Student: The target is a carrier domain-containing protein from Nocardia arthritidis.

Target sequence: MVLMNTENVSAESIADNLEARVRRIGQIDANEIEFNRSVHLFEMGYLDSMGAVRLIEFIEGTYCLKLSEEQLNDSTFRSINGMARIVANILSQRNVA

Starting nanobody, numbered sequentially: QVQLQESGGGLVQAGGSLRLSCTASGRTSSSFLSGWFRQAPGKEREFVATVLGALGITDYADSVKGRFTISRDNAKNTVYLQMNSLKPEDTAVYYCAALPIGRFLSLGEEEYWGQGTQVTVSS

Co-folded model of the target and the binder:
Amino acid sequence: MVLMNTENVSAESIADNLEARVRRIGQIDANEIEFNRSVHLFEMGYLDSMGAVRLIEFIEGTYCLKLSEEQLNDSTFRSINGMARIVANILSQRNVA
Amino acid sequence: QVQLQESGGGLVQAGGSLRLSCTASGRTSSSFLSGWFRQAPGKEREFVATVLGALGITDYADSVKGRFTISRDNAKNTVYLQMNSLKPEDTAVYYCAALPIGRFLSLGEEEYWGQGTQVTVSS
């Protein structure tokens, strides 16, 4: 299969990618029981401001998109699940044409 | 280009307070990591505080945590550093910086820096 169909990129598959990257950036142990996809990454201290920059760069590079100020200000853009939904929405709108 | 203009430095007694301002002109966005760095005589420039604009995420060096507060007024394109409980070891030239983030940040892309403002804390 030589075609990539971005219509099949789900919020769950995006969340998989984001979790792996967040764990790497924040050096989060597999045994960390407080960490999950719904926690506020910054209030919980899993990522600092440079970690956020690295994660935004990863998102924009991986999915070939630019996050807007409105999307970055969105209150749900603070957890893996919230970020995944925002990214999935961007990708779905890109394919509607 | 982004141009950064700092103000608010000066001489203050230990235990006192100062508020530094950094106003950006030109194209600005929440895609910048904004911050303050300082350089004391004979030392390398060191991190003080950052704020990631849109997310409002702040970080501080351990040496200033609890005493300094960074904030951003998006309407004025201005980043502030409120410095309380100042100590003689806080004496330095303070530099405002803006670092682009996202796909625009590549090898060779320039950070933007202010000219520096002197903060002197007398004992």

Tutor: All structures and binding effects here are computed estimates that only experiments could confirm.

Student: What would you expect from p.Ala54Arg in the binder's CDR2?

Tutor: The starting template has no reliable pose, so Ala54 has no known partner. Expect weaker binding, likely. The variant is just as hard to place, leaving the cause unclear.

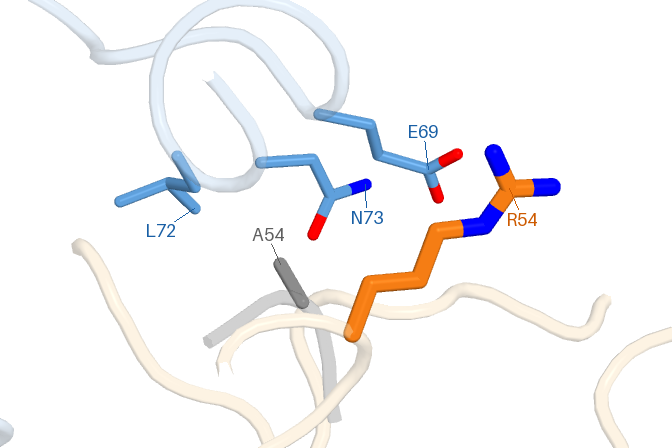
The p.Ala54Arg swap near target Glu69, Leu72 and Asn73, with the old side chain gray, the new orange and target residues blue. In every panel, a dashed line is a polar contact in that particular model; the description keeps to bonds found in a majority of the models.

Student: Does p.Ile57Ser/p.Asp59Asn/p.Arg103Tyr, spanning CDR2 and CDR3, weaken or strengthen binding?

Tutor: It weakens predicted binding. Two charges and a hydrophobic side chain go together, and no contacts reveal which matters.

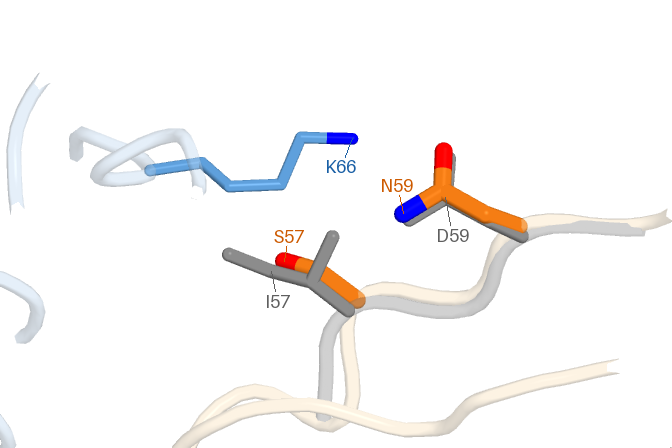
Swaps p.Ile57Ser/p.Asp59Asn near target Lys66, with the old binder overlaid on the new pose.

Student: Does p.Leu55Arg/p.Asp59Asn/p.Ile101Phe undermine the template?

Tutor: Yes, in the prediction. It shares Asn59 with the previous design, but the accompanying swaps prevent assigning blame.

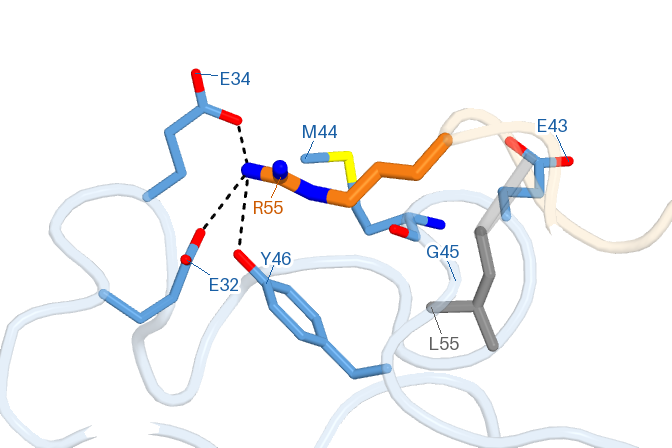
Swap p.Leu55Arg near target Glu43 and Tyr46, with the old binder overlaid on the new pose.

Student: Does p.Leu33Trp/p.Ala54Met/p.Asp59Leu reduce the binder's hold?

Tutor: Yes, the modelled hold is reduced. Adding hydrophobic bulk to CDR1 and CDR2 yields no dependable pose.

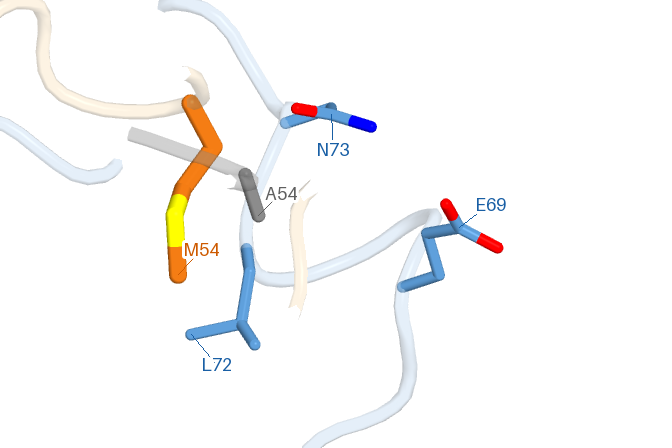
Swap p.Ala54Met near target Glu69, Leu72 and Asn73.

Student: What is the expected effect of p.Ser29Asp/p.Ile101Val/p.Arg103Gly?

Tutor: Essentially none. The binder becomes more negative, but its placement stays uncertain and the template stands.

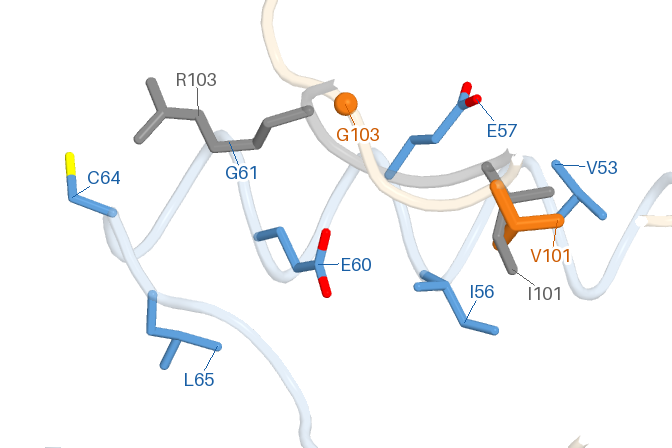
Swaps p.Ile101Val/p.Arg103Gly near target Val53, Ile56 and Glu57.

Student: Can p.Leu33Arg/p.Ile57Val/p.Ile101Gln out-bind the template?

Tutor: No, it is predicted to fall short. Two hydrophobic positions turn polar, though no trustworthy contacts link that to the loss.

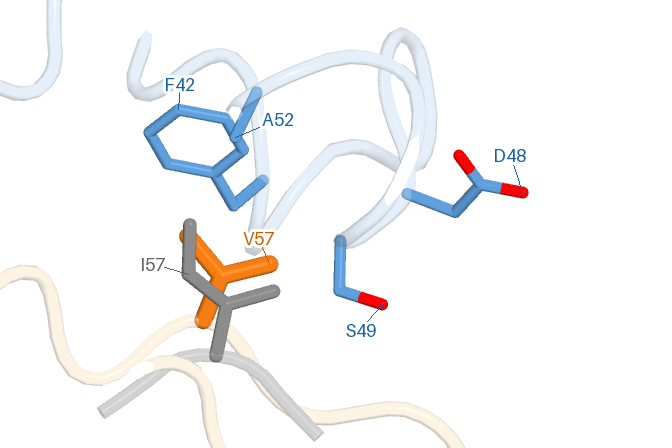
Swap p.Ile57Val near target Phe42, Asp48 and Ser49.

Student: What would you expect from p.Phe104Trp in CDR3?

Tutor: Expect roughly unchanged binding. The larger aromatic ring does nothing to settle the pose.

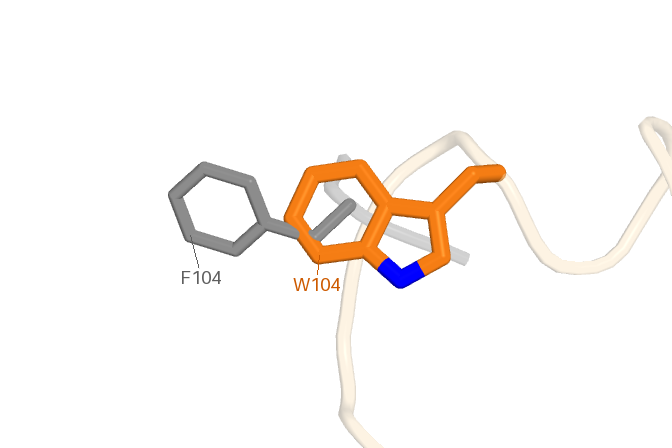
Swap p.Phe104Trp, with the old binder overlaid on the new pose and no target residue close enough to draw.

Student: Does p.Ser30Glu/p.Leu33Pro/p.Thr50Val weaken or strengthen binding?

Tutor: It weakens it, by the prediction. Two hydroxyls disappear and proline restricts the backbone, but any explanation is a guess.

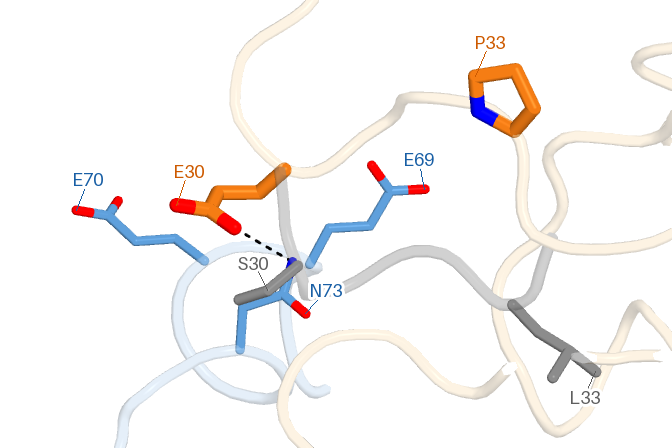
Swaps p.Ser30Glu/p.Leu33Pro near target Glu69 and Asn73, with the old binder overlaid on the new pose.

Student: Does p.Ser30Asp/p.Ala54Gly/p.Ile101Pro undermine the template?

Tutor: Yes, computed binding drops. Glycine and proline may alter loop shapes, though the pose is too uncertain to tell.

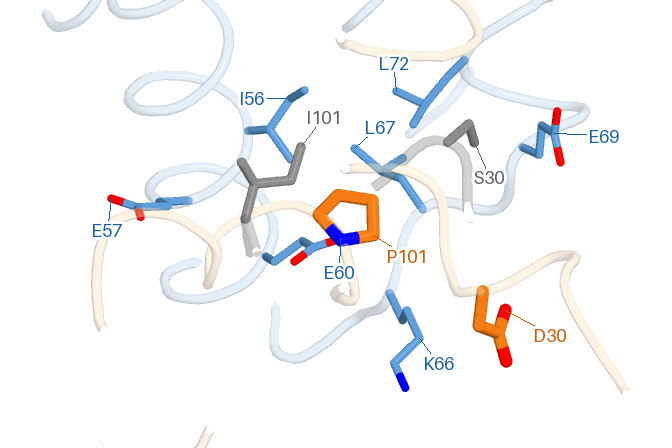
Swaps p.Ser30Asp/p.Ile101Pro near target Ile56, Lys66 and Glu69.

Student: Does p.Ser31Gly/p.Thr50Val/p.Arg103Pro loosen the hold?

Tutor: Yes, the predicted hold is looser. All three loops change, with no reliable contacts to explain the result.

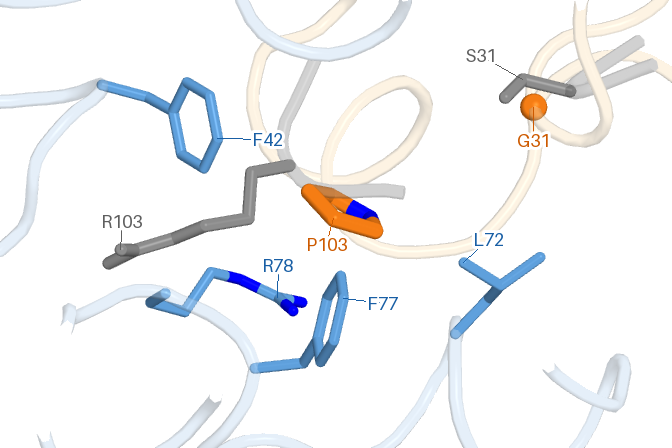
Swaps p.Ser31Gly/p.Arg103Pro near target Phe42, Leu72 and Phe77, with the old binder overlaid on the new pose.

Student: What is the expected effect of p.Ser31Thr/p.Ile101Val/p.Arg103Thr?

Tutor: Little or none. The pose stays unresolved, so the starting sequence remains the template.

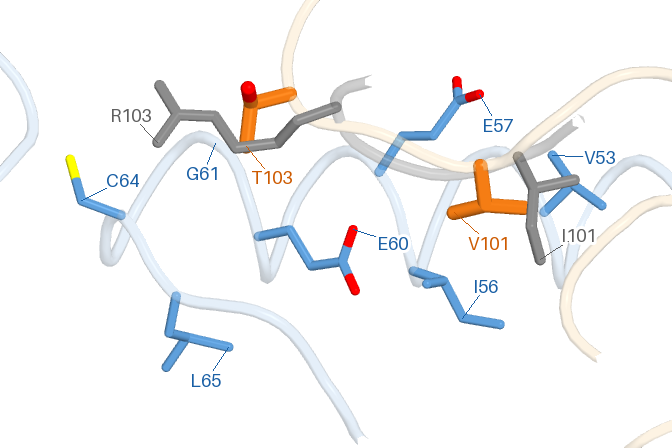
Swaps p.Ile101Val/p.Arg103Thr near target Val53, Glu57 and Glu60.

Student: Can p.Leu99Arg, at a CDR3 position with no established partner, out-bind the template?

Tutor: Yes, it is predicted to, and it becomes the template. A credible pose appears, with Arg99 grazing target Met50, Val53 and Glu57. Its positive charge probably suits the acidic Glu57 on that helix.

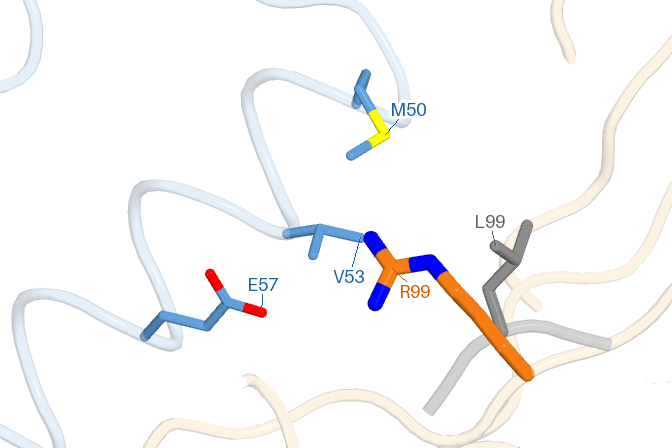
Swap p.Leu99Arg beside target Met50, Val53 and Glu57.

Student: What would you expect from p.Ser29Asp/p.Gly53Ala/p.Ser106Gly?

Tutor: In the template, Ser29 hydrogen-bonds to target Glu69, Gly53 brushes target Asn73, and Ser106 has no lasting contact. Expect much stronger binding, probably, and all three swaps carry forward.

Asp29 rests against Glu69 despite their like charges, Ala53 still brushes Asn73, and Gly106 stays free. Binder Leu55 gains packing on target Leu72, while binder Asp59 stops packing on target Asp48, and binder Arg103 leaves target Glu60 and Gly61. The loops may seat better, but these contacts hardly explain such a gain, and no single swap can take credit.

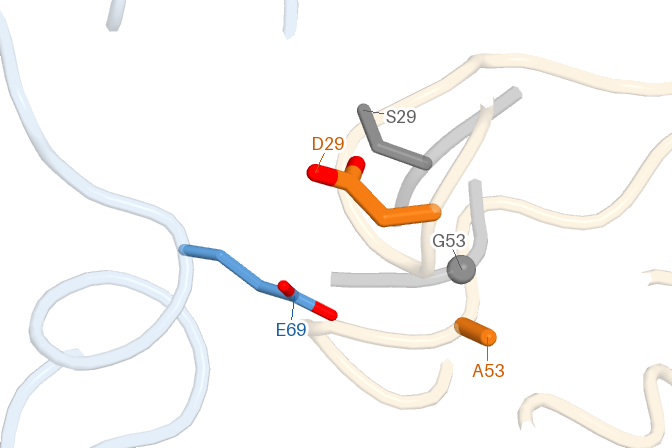
Swaps p.Ser29Asp/p.Gly53Ala with target Glu69.

Student: Does p.Asp59Asn alone weaken or strengthen binding?

Tutor: Binder Asp59 sits near the like-charged target Asp48 and hydrogen-bonds to the side chain and backbone of target Ser49. The swap greatly weakens predicted binding.

Asn59 keeps those bonds and packs on Asp48, so the contacts alone don't explain it. Ser49 begins a helix, where exposed backbone NH groups favor a negative partner. A carboxylate may therefore be worth more here than the nearby repulsion costs.

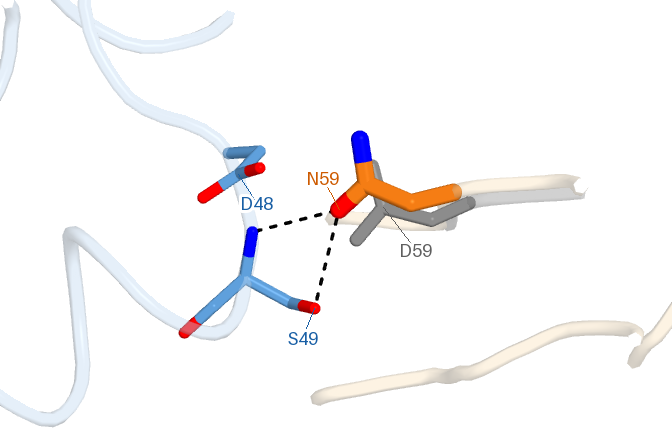
Swap p.Asp59Asn beside target Asp48 and Ser49.

Student: Does p.Ile101Val undermine what the template does well?

Tutor: Binder Ile101 packs on target Val53, and its backbone hydrogen-bonds to target Lys66. The variant keeps pace in the prediction, without replacing the template. Val101 loses that bond but lies against both Val53 and Ile56 of the target, so either branched side chain seems to suit this hydrophobic patch.

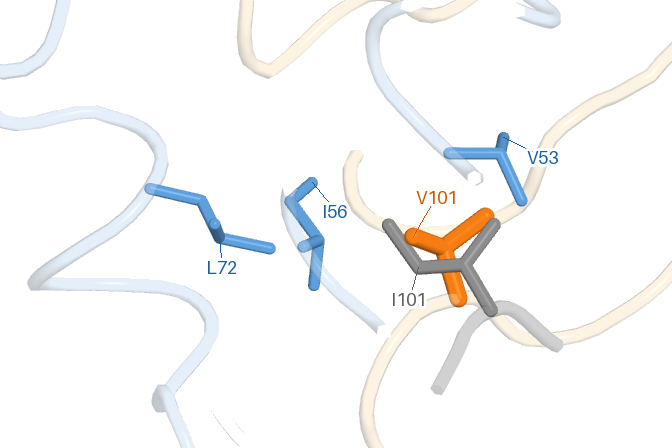
Swap p.Ile101Val beside target Val53, Ile56 and Leu72.

Student: Does p.Arg99Leu reduce the hold?

Tutor: Binder Arg99 makes only glancing contact with target Met50, Val53 and Glu57. Yes, the modelled hold is reduced, so arginine stays. Leu99 has no stable partner, and new packing of binder Leu33 on Val53 and binder Asp59 on target Asp48 doesn't compensate. Arginine's reach and charge likely matter more than its light touch suggests.

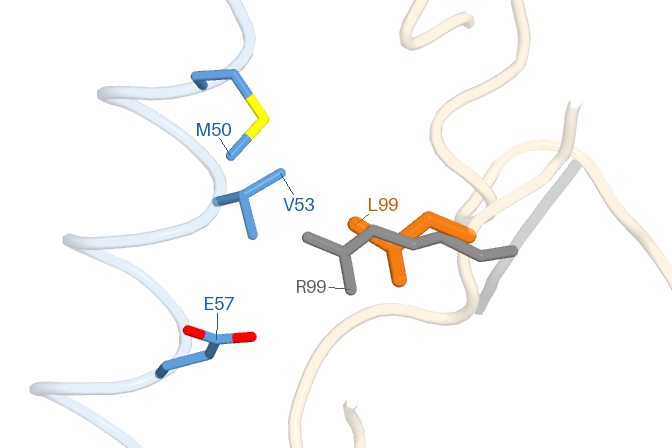
Swap p.Arg99Leu beside target Met50, Val53 and Glu57.

Student: What is the expected effect of p.Ile101Val/p.Gly102Ser/p.Phe104Glu?

Tutor: Ile101 contacts target Val53 and Lys66 as before, Gly102 skims target Glu57, Glu60 and Lys66, and Phe104 lies against target Leu65. The combination is expected to enhance binding and becomes the template.

Val101 covers target Val53 and Ile56. Ser102 hydrogen-bonds to Glu60 and packs on Lys66, while Glu104 forms a salt bridge with that lysine. Binder Arg103 also pairs with Glu57, and binder Asp59 regains packing on target Asp48. Since Val101 alone makes little difference, the gain probably comes from matching the charged surface through Ser102, Glu104 or both.

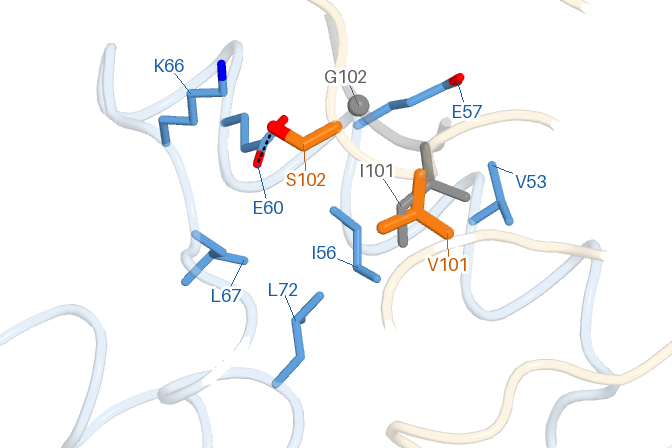
Swaps p.Ile101Val/p.Gly102Ser near target Val53, Ile56, Glu60 and Lys66.

Student: Can p.Asp29Thr/p.Ser31Gln/p.Leu55Thr out-bind the template?

Tutor: Binder Asp29 and Ser31 rest on target Glu69, while Leu55 nestles against target Phe42, Leu72 and Phe77. No, the design is predicted to fall far short, and its pose becomes unreliable. A smaller, polar threonine plausibly fits that hydrophobic cluster poorly, though the CDR1 swaps could contribute.

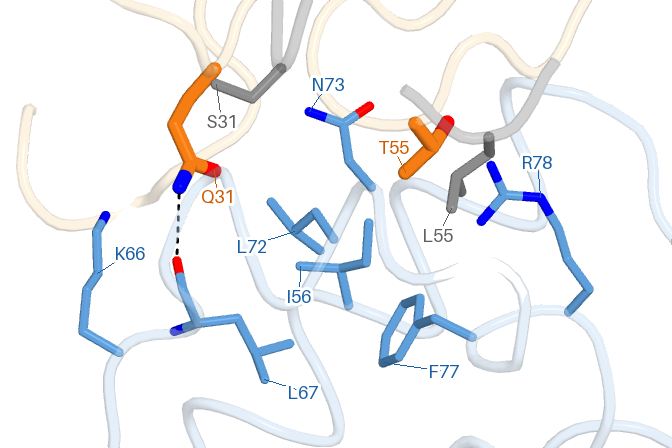
Swaps p.Ser31Gln/p.Leu55Thr near target Leu72, Asn73 and Phe77.

Student: What would you expect from p.Ser30Asp/p.Asp59Tyr/p.Glu104Val?

Tutor: Binder Ser30 hydrogen-bonds to target Glu69 and Asn73, Asp59 to target Ser49, and Glu104 pairs with target Lys66. Expect much weaker binding, likely. No dependable pose remains. Asp30 may repel Glu69, Tyr59 lacks the carboxylate, and Val104 cannot form a salt bridge, but their separate costs are unknown.

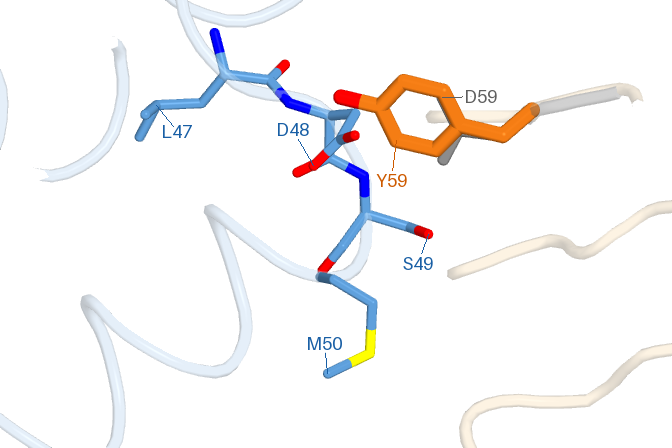
Swap p.Asp59Tyr near target Asp48 and Ser49, with the variant overlaid on the earlier design's pose.

Student: Which design is best overall?

Tutor: The template carrying p.Ser29Asp/p.Gly53Ala/p.Leu99Arg/p.Ile101Val/p.Gly102Ser/p.Phe104Glu/p.Ser106Gly. It is predicted to bind far better than the start, with a confidently modelled interface.

Final sequence: QVQLQESGGGLVQAGGSLRLSCTASGRTDSSFLSGWFRQAPGKEREFVATVLAALGITDYADSVKGRFTISRDNAKNTVYLQMNSLKPEDTAVYYCAARPVSRELGLGEEEYWGQGTQVTVSS

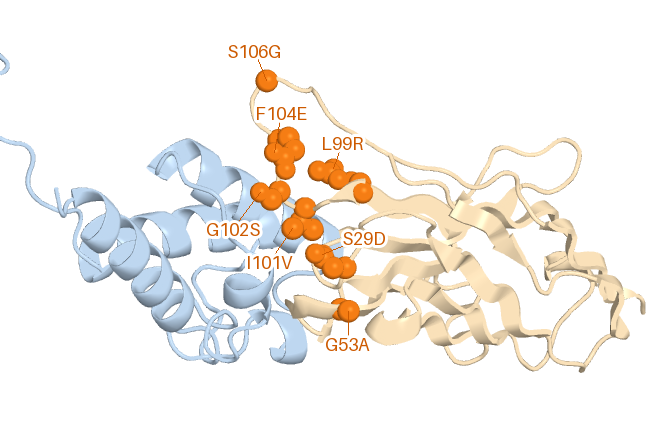
The final complex, with the target pale blue, the binder pale orange and side chains differing from the start as orange spheres.

Student: So what does this target want from a binder?

Tutor: The predictions favor hydrophobic packing bordered by matched polar groups. Binder Leu55 meets target Phe42, Leu72 and Phe77, with binder Ala54 and Ile57 alongside. Binder Leu33 and a valine or isoleucine at 101 cover the patch around target Val53.

Single swaps give the clearest support to binder Asp59, facing target Ser49, and binder Arg99, which in the final design joins Arg103 in salt bridges to target Glu57. With less direct evidence, the predictions favor binder Ser102 for target Glu60, binder Glu104 for target Lys66, and binder Ser30 for target Glu69 and Asn73.

They argue against neutralizing position 59 or returning 99 to leucine and, from combined swaps only, against polar residues at 55 or acids at 30. Like charges need not always be removed: the best design keeps Asp29 beside target Glu69 and Asp59 beside target Asp48.